The target is a bacterial ryanodine receptor Ryr domain-containing protein.

Target sequence: MPKPDAPTVDWIARTAHEVNRAYCAALGDDSQLPWDEAPEWQRTSVIRGVVFHVQHPQAGPEDSHESWMREKRSAGWAYGEVKDADAKTHPCLVPFEQLAPSQQAKDYIFRAIVHQLTDSLPTTGGDSQ

Starting minibinder: MKAVKIILIILKVVIKQLKKFPDKGINKVAKELEEAFKIIKKVAEKSDSLKDFAKKIKTALKKSDLNKKLVNLLLDLIEVVEAFAKVIDKKKKR

This is the structural model for those sequences.
């Protein structure tokens, strides 16, 4: 399986972000900004998520959620009903099974997009079609 | 039109994931994406170029019964995938 280079990882992240924006807006949440307007911490988080699924192809969406939680907790974040960057609280710092189905679906979609786009890349290992 | 093939694959994958959830709101989104898939595929079959596709798809999606916010974001997604396809093509020139 090919490993994408950094520009391709960035592209996969941009695509996954825009898919998430469309999904959220269809459910009534149009608060997500376009990739170029999104804060740097959010773009970094999406890129790290892409890398996670590339590096752990057998990982499920719940595993990426746990990885994200470990990163947040190591940075001092804790559960809170309101997302607050100053207080470092986030309402999704709960086990995967406690997330609403709409939130769980985001992780399923993200994983599936990363795998599909990674699998769709032309190989550099001499498999030129 | 490589970008169109990528867009159709993305929609198919998203729809597949959404159908795993019994949630009524998620299922409504999945149905709207199925309709978008059909529209995009039909326009692509009648398009001679990416430029021709881009012109026709904007009209077709805006005339559809799809949620207006979803239409706008699908058009944004199409632009991102077009840019991706150009990046891939530039790598081949090196």
């Amino acid at each position: 399986m090919p490993k994408p280079d950094a520009p391709t990882v960035d592209w996969i992240a941009r695509t996954a972000h825009e898919v998430n924006r469309a999904y959220c807006a269809a459910l009534g949440d149009d608060s997500q900004l376009p990739w170029d307007e999104a804060p740097e911490w959010q773009r970094t988080s999406v890129i790290r998520g892409v890398v996670f699924h590339v590096q752990h192809p057998q990982a499920g969406p719940e595993d990426s959620h746990e990885s994200w939680m470990r990163e947040k907790r190591s940075a001092g974040w804790a559960y809170g009903e309101v997302k607050d960057a100053d207080a470092k609280t986030h309402p999704c710092l709960v086990p995967f099974e406690q997330l609403a189905p709409s939130q769980q679906a985001k992780d399923y979609i993200f994983r599936a997009i990363v795998h599909q786009l990674t699998d769709s890349l032309p190989t550099t290992g001499g498999d030129s079609q | 039109m490589k970008a169109v093939k990528i867009i159709l694959i993305i929609l198919k994958v998203v729809i597949k994931q959404l159908k795993k959830f019994p949630d009524k709101g998620i299922n409504k989104v999945a149905k709207e994406l199925e309709e978008a898939f059909k529209i995009i595929k039909k326009v692509a079959e009648k398009s001679d170029s990416l430029k021709d596709f881009a012109k026709k798809i904007k009209t077709a999606l805006k005339k559809s019964d799809l949620n207006k916010k979803l239409v706008n974001l699908l058009l944004d997604l199409i632009e991102v995938v077009e840019a991706f396809a150009k990046v891939i093509d530039k790598k081949k020139k090196r």

All structures and effects described here are computed predictions, not measurements, and real binding may differ.

## Step 1: I9Y+I26M

Q: Binder I9 rests against target Q116, and binder I26 against target P101. Should I expect I9Y+I26M to change binding?

A: Yes, predicted binding is far worse, so the start remains the running best. The variant cannot be placed reliably on the target, and neither substitution can be blamed alone.

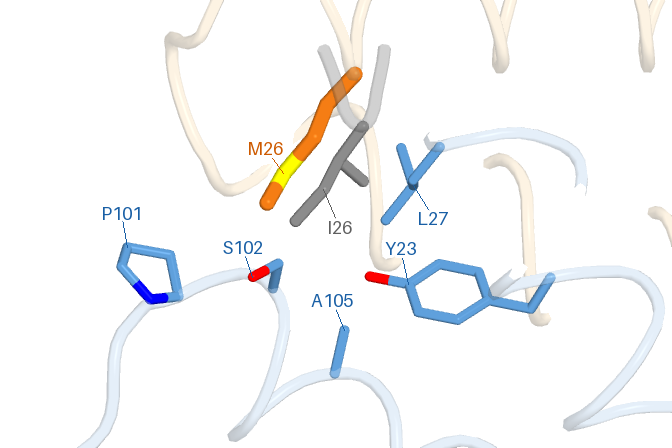
I26M near target Y23, L27 and P101, with the old side chain gray, the new one orange and target residues blue. Throughout, dashed lines are the polar contacts of just the one model drawn; the discussion ignores those that don't recur across predictions.

## Step 2: L77V+A83G

Q: On binder helix 4, L77 touches target V19 and A83 touches target W11. Is L77V+A83G affinity-enhancing, affinity-reducing or neutral?

A: Affinity-enhancing, as modelled, and both are carried forward. V77 meets target E18 and V19, G83 only grazes W11, and binder F84 gains target L121. Smaller side chains may let the helix settle differently, though their separate effects are unknown.

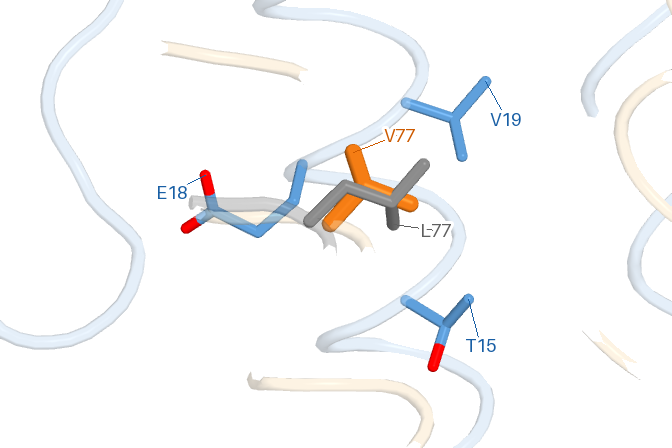
L77V beside target T15, E18 and V19.

## Step 3: F21Y

Q: Binder loop residue F21 nestles among target P101, Q104, A105 and Y108. What is the expected outcome of F21Y relative to the running best?

A: Binding is likely to be greatly impaired. No dependable bound arrangement emerges. Tyrosine adds only a hydroxyl, suggesting that this site lacks room or a hydrogen-bond partner for it.

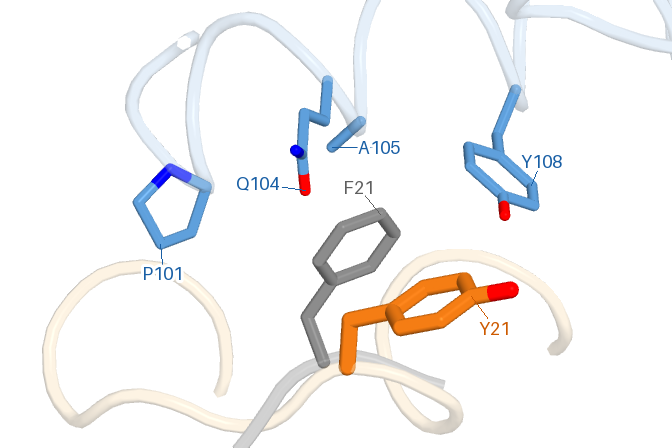
F21Y laid onto the earlier pose, among target P101, Q104, A105 and Y108.

## Step 4: F21Q

Q: Might F21Q, which replaces that same ring with an amide, make this a weaker binder?

A: Yes, far weaker by prediction. Q21 keeps target P101 and hydrogen-bonds to the backbone of S102, but loses Q104, A105 and Y108. The new bond apparently cannot replace broad nonpolar packing.

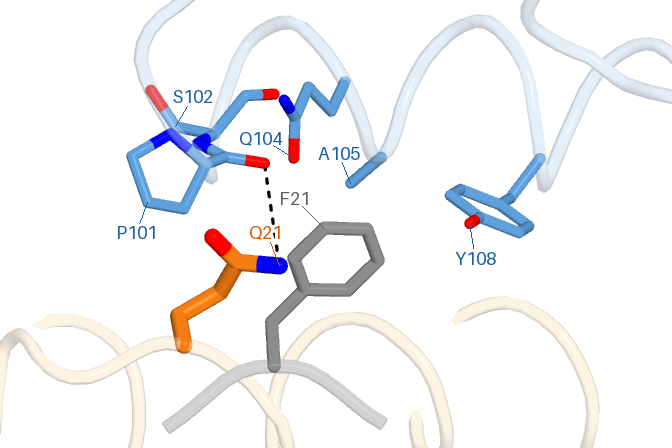
F21Q with target P101, S102 and Y108.

## Step 5: V80A

Q: Binder V80, on helix 4, contacts target W11, R14, T15 and E18. How does V80A affect the thermodynamic favourability of binding?

A: Computed favourability goes up, and V80A joins the running best. A80 touches only R14 and T15. Improvement despite reduced contact suggests that valine crowds this spot; alanine also suits helices better.

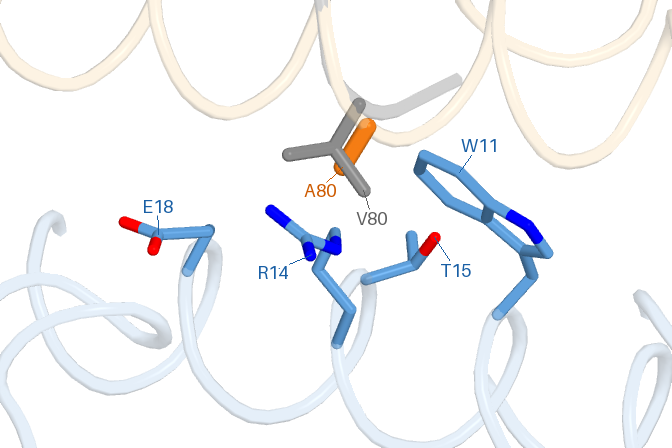
V80A facing target W11, R14, T15 and E18.

## Step 6: D23M+K91E

Q: Binder loop residue D23 touches target P101, while K91 on helix 4 forms a salt bridge with target D5. Should D23M+K91E leave binding intact, or change it?

A: Change it, much for the worse in the prediction. The binder sits differently, with M23 brushing target T8, P122 and T124, and E91 finding no lasting partner. Repulsion from D5 may contribute, but the charge reversal is not tested alone.

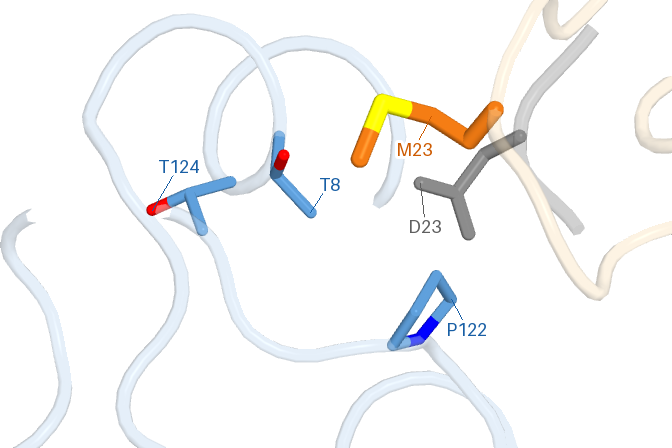
D23M near target T8, P122 and T124, with the old binder laid onto the new pose.

## Step 7: F84M

Q: Binder F84, on helix 4, lies against target W11, I12, L117 and L121. How would you categorise the effect of F84M on affinity?

A: Predicted to be affinity-reducing. M84 keeps W11 and L117 but loses I12 and L121, and binder I88 leaves target P122. A slender, flexible chain probably covers this hydrophobic patch less well than a ring.

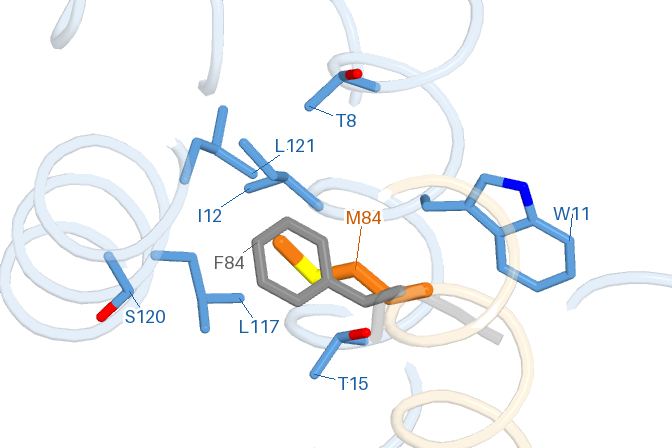
F84M among target W11, I12, L117 and L121.

## Step 8: I26V

Q: On binder helix 2, I26 meets target P101 and S102. How should I26V compare with the running best?

A: Binding is likely comparable, and I26 stays. V26 retains only S102, so this position's contact with P101 seems dispensable.

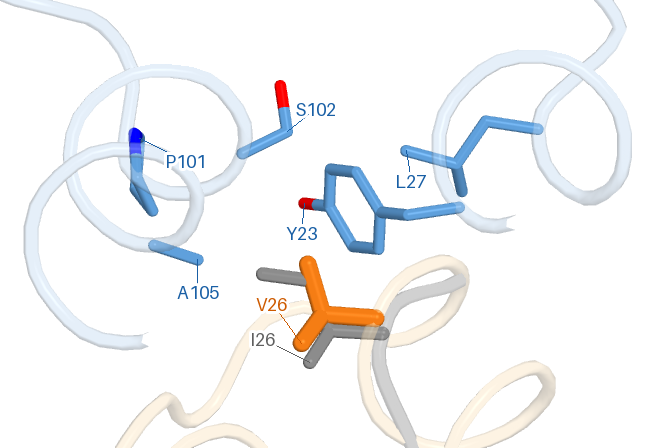
I26V near target P101 and S102.

## Step 9: A80T+F84Q

Q: Binder A80 touches target R14 and T15, and binder F84 covers the hydrophobic patch around target W11. Could you tell me whether A80T+F84Q weakens binding?

A: Yes, modelled binding is weaker. T80 keeps its neighbours and adds a backbone hydrogen bond to W11, while Q84 loses target I12, L117 and L121. Lost hydrophobic packing would echo F84M, although threonine may also contribute.

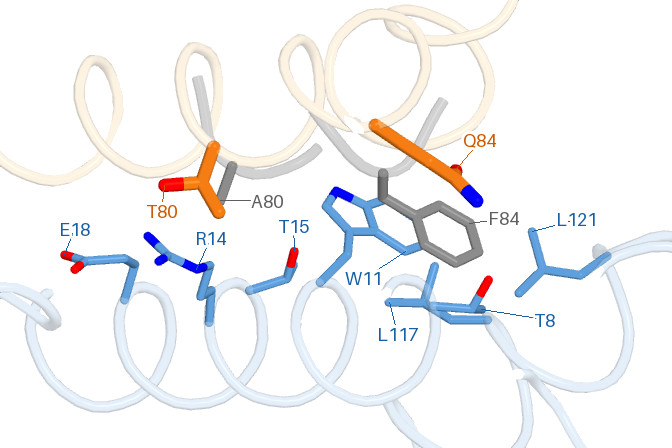
A80T+F84Q with target W11, R14, T15, L117 and L121.

## Step 10: K20M

Q: Binder K20, on helix 1, leans on target Y108. Does K20M make binding more or less favourable?

A: Computed favourability goes down. M20 still touches Y108, so the contacts do not explain the loss.

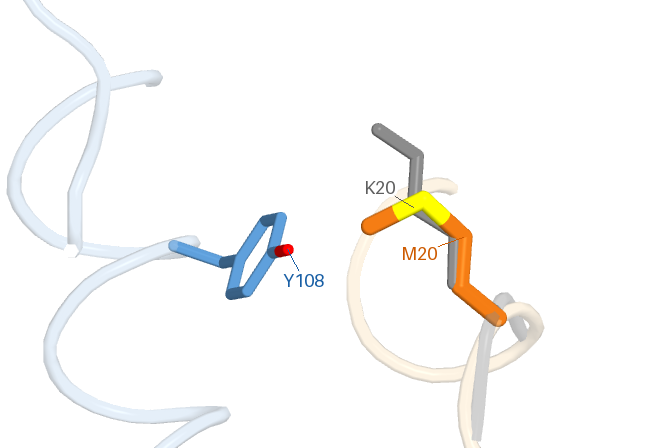
K20M beside target Y108.

## Step 11: K20R

Q: K20R preserves the binder's positive charge beside target Y108. Should I expect binding to stay intact or change?

A: Expect a change for the worse. R20 also touches Y108, again leaving no clear cause. Charge alone evidently does not account for the preference for lysine.

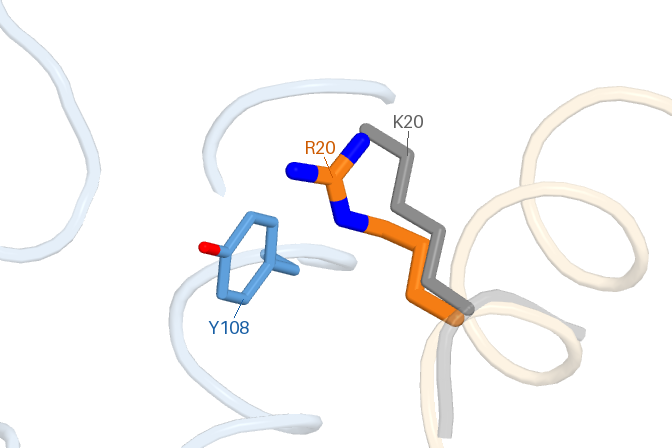
K20R beside target Y108.

## Step 12: L73D

Q: Binder L73, on helix 4, contacts target R21, A22 and A25. Does L73D enhance, reduce or preserve affinity?

A: It enhances predicted affinity and enters the running best. D73 gives up A25, keeps R21 and A22, and forms a salt bridge with R21. That arginine also pairs with binder D76, and the added charge attraction plausibly outweighs the lost packing.

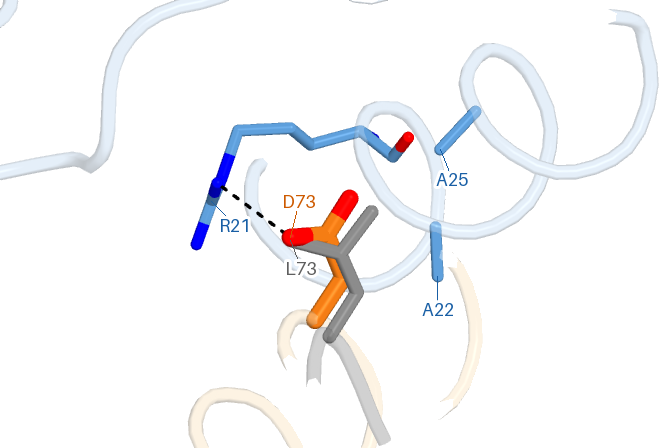
L73D facing target R21, A22 and A25.

## Step 13: A80F

Q: Binder A80 sits against target R14 and T15. What outcome is expected from A80F?

A: Binding is likely impaired relative to the running best. F80 reaches target W11, R14, E18 and W35 but loses T15. As with valine, extra bulk may keep the helix from seating well.

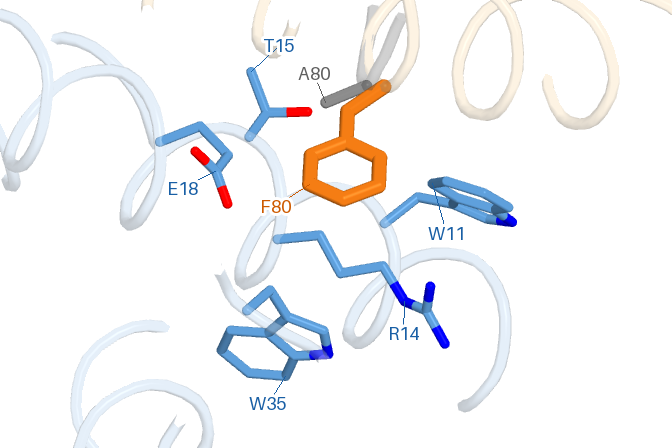
A80F among target W11, R14, T15, E18 and W35.

## Step 14: L70G+V81A

Q: On binder helix 4, L70 rests on target A22 and A26, while V81 skims target T15. I wonder, does L70G+V81A make a weaker binder?

A: Yes, weaker as modelled. G70 has no stable contact, A81 still skims T15, and binder D73 loses packing against target R21. Glycine may cost both packing and helix stability, though its effect is not isolated.

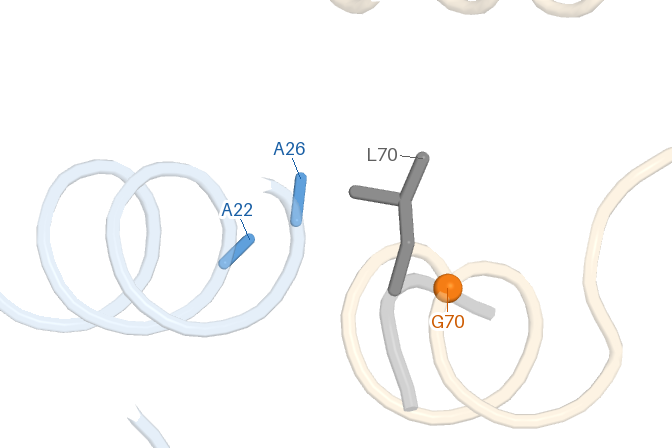
L70G opposite target A22 and A26.

## Step 15: V14R+N67V

Q: Binder V14, on helix 1, meets target I109 and I113; binder loop residue N67 grazes target A25 and A26. How does V14R+N67V affect the favourability of binding?

A: Predicted favourability falls sharply, and the binder's placement becomes uncertain. A long, charged arginine against two isoleucines is a plausible cause, but N67V may share responsibility.

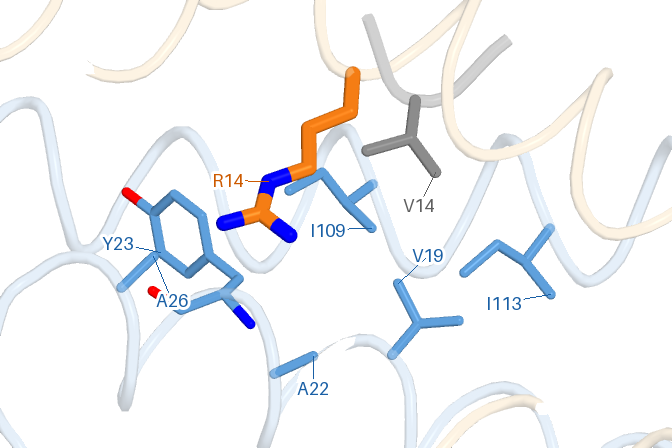
V14R laid onto the earlier pose, near target V19, Y23, I109 and I113.

## Step 16: R94N

Q: R94, at the binder's C-terminus, has no persistent target contact. Should R94N leave binding intact, or change it?

A: Leave it intact, by prediction, and R94 stays. N94 finds no steady partner either, which probably explains the indifference.

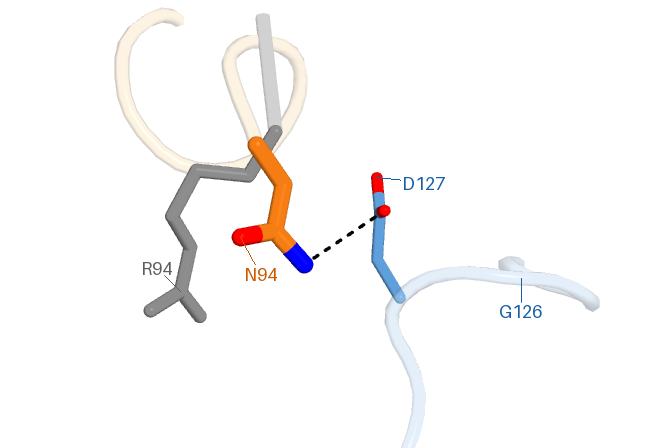
R94N with target G126 and D127.

## What the predictions favour

The overall best design carries L73D+L77V+V80A+A83G. It is predicted to bind far better than the start, with a confidently modelled interface.

Final sequence: MKAVKIILIILKVVIKQLKKFPDKGINKVAKELEEAFKIIKKVAEKSDSLKDFAKKIKTALKKSDLNKKLVNDLLDVIEAVEGFAKVIDKKKKR

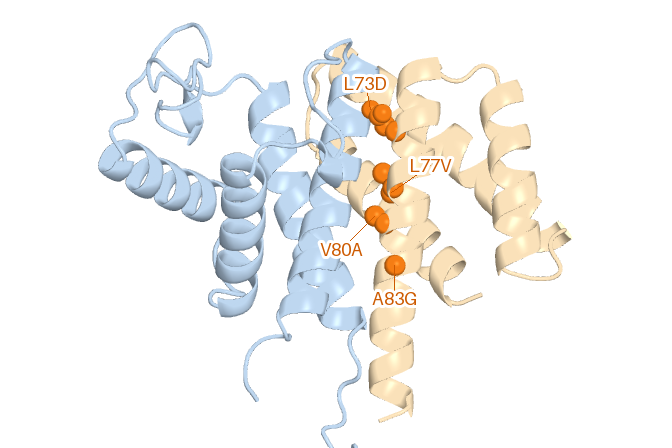
The final complex, with the target pale blue, the binder pale orange and side chains that differ from the start as orange spheres.

The predictions favour two phenylalanine anchors on the binder: F21 against target P101, Q104, A105 and Y108, and F84 against target W11, I12, L117 and L121. Lysine is preferred at binder position 20. Paired substitutions suggest, less firmly, keeping binder V14 and L70 hydrophobic and K91 positive for target D5.

Along binder helix 4, they favour aspartate at 73 to pair with target R21, a small alanine at 80, and V77 together with G83. They disfavour polar groups at 21, loss of the ring at 84, and bulk at 80, even when that bulk touches more of the target.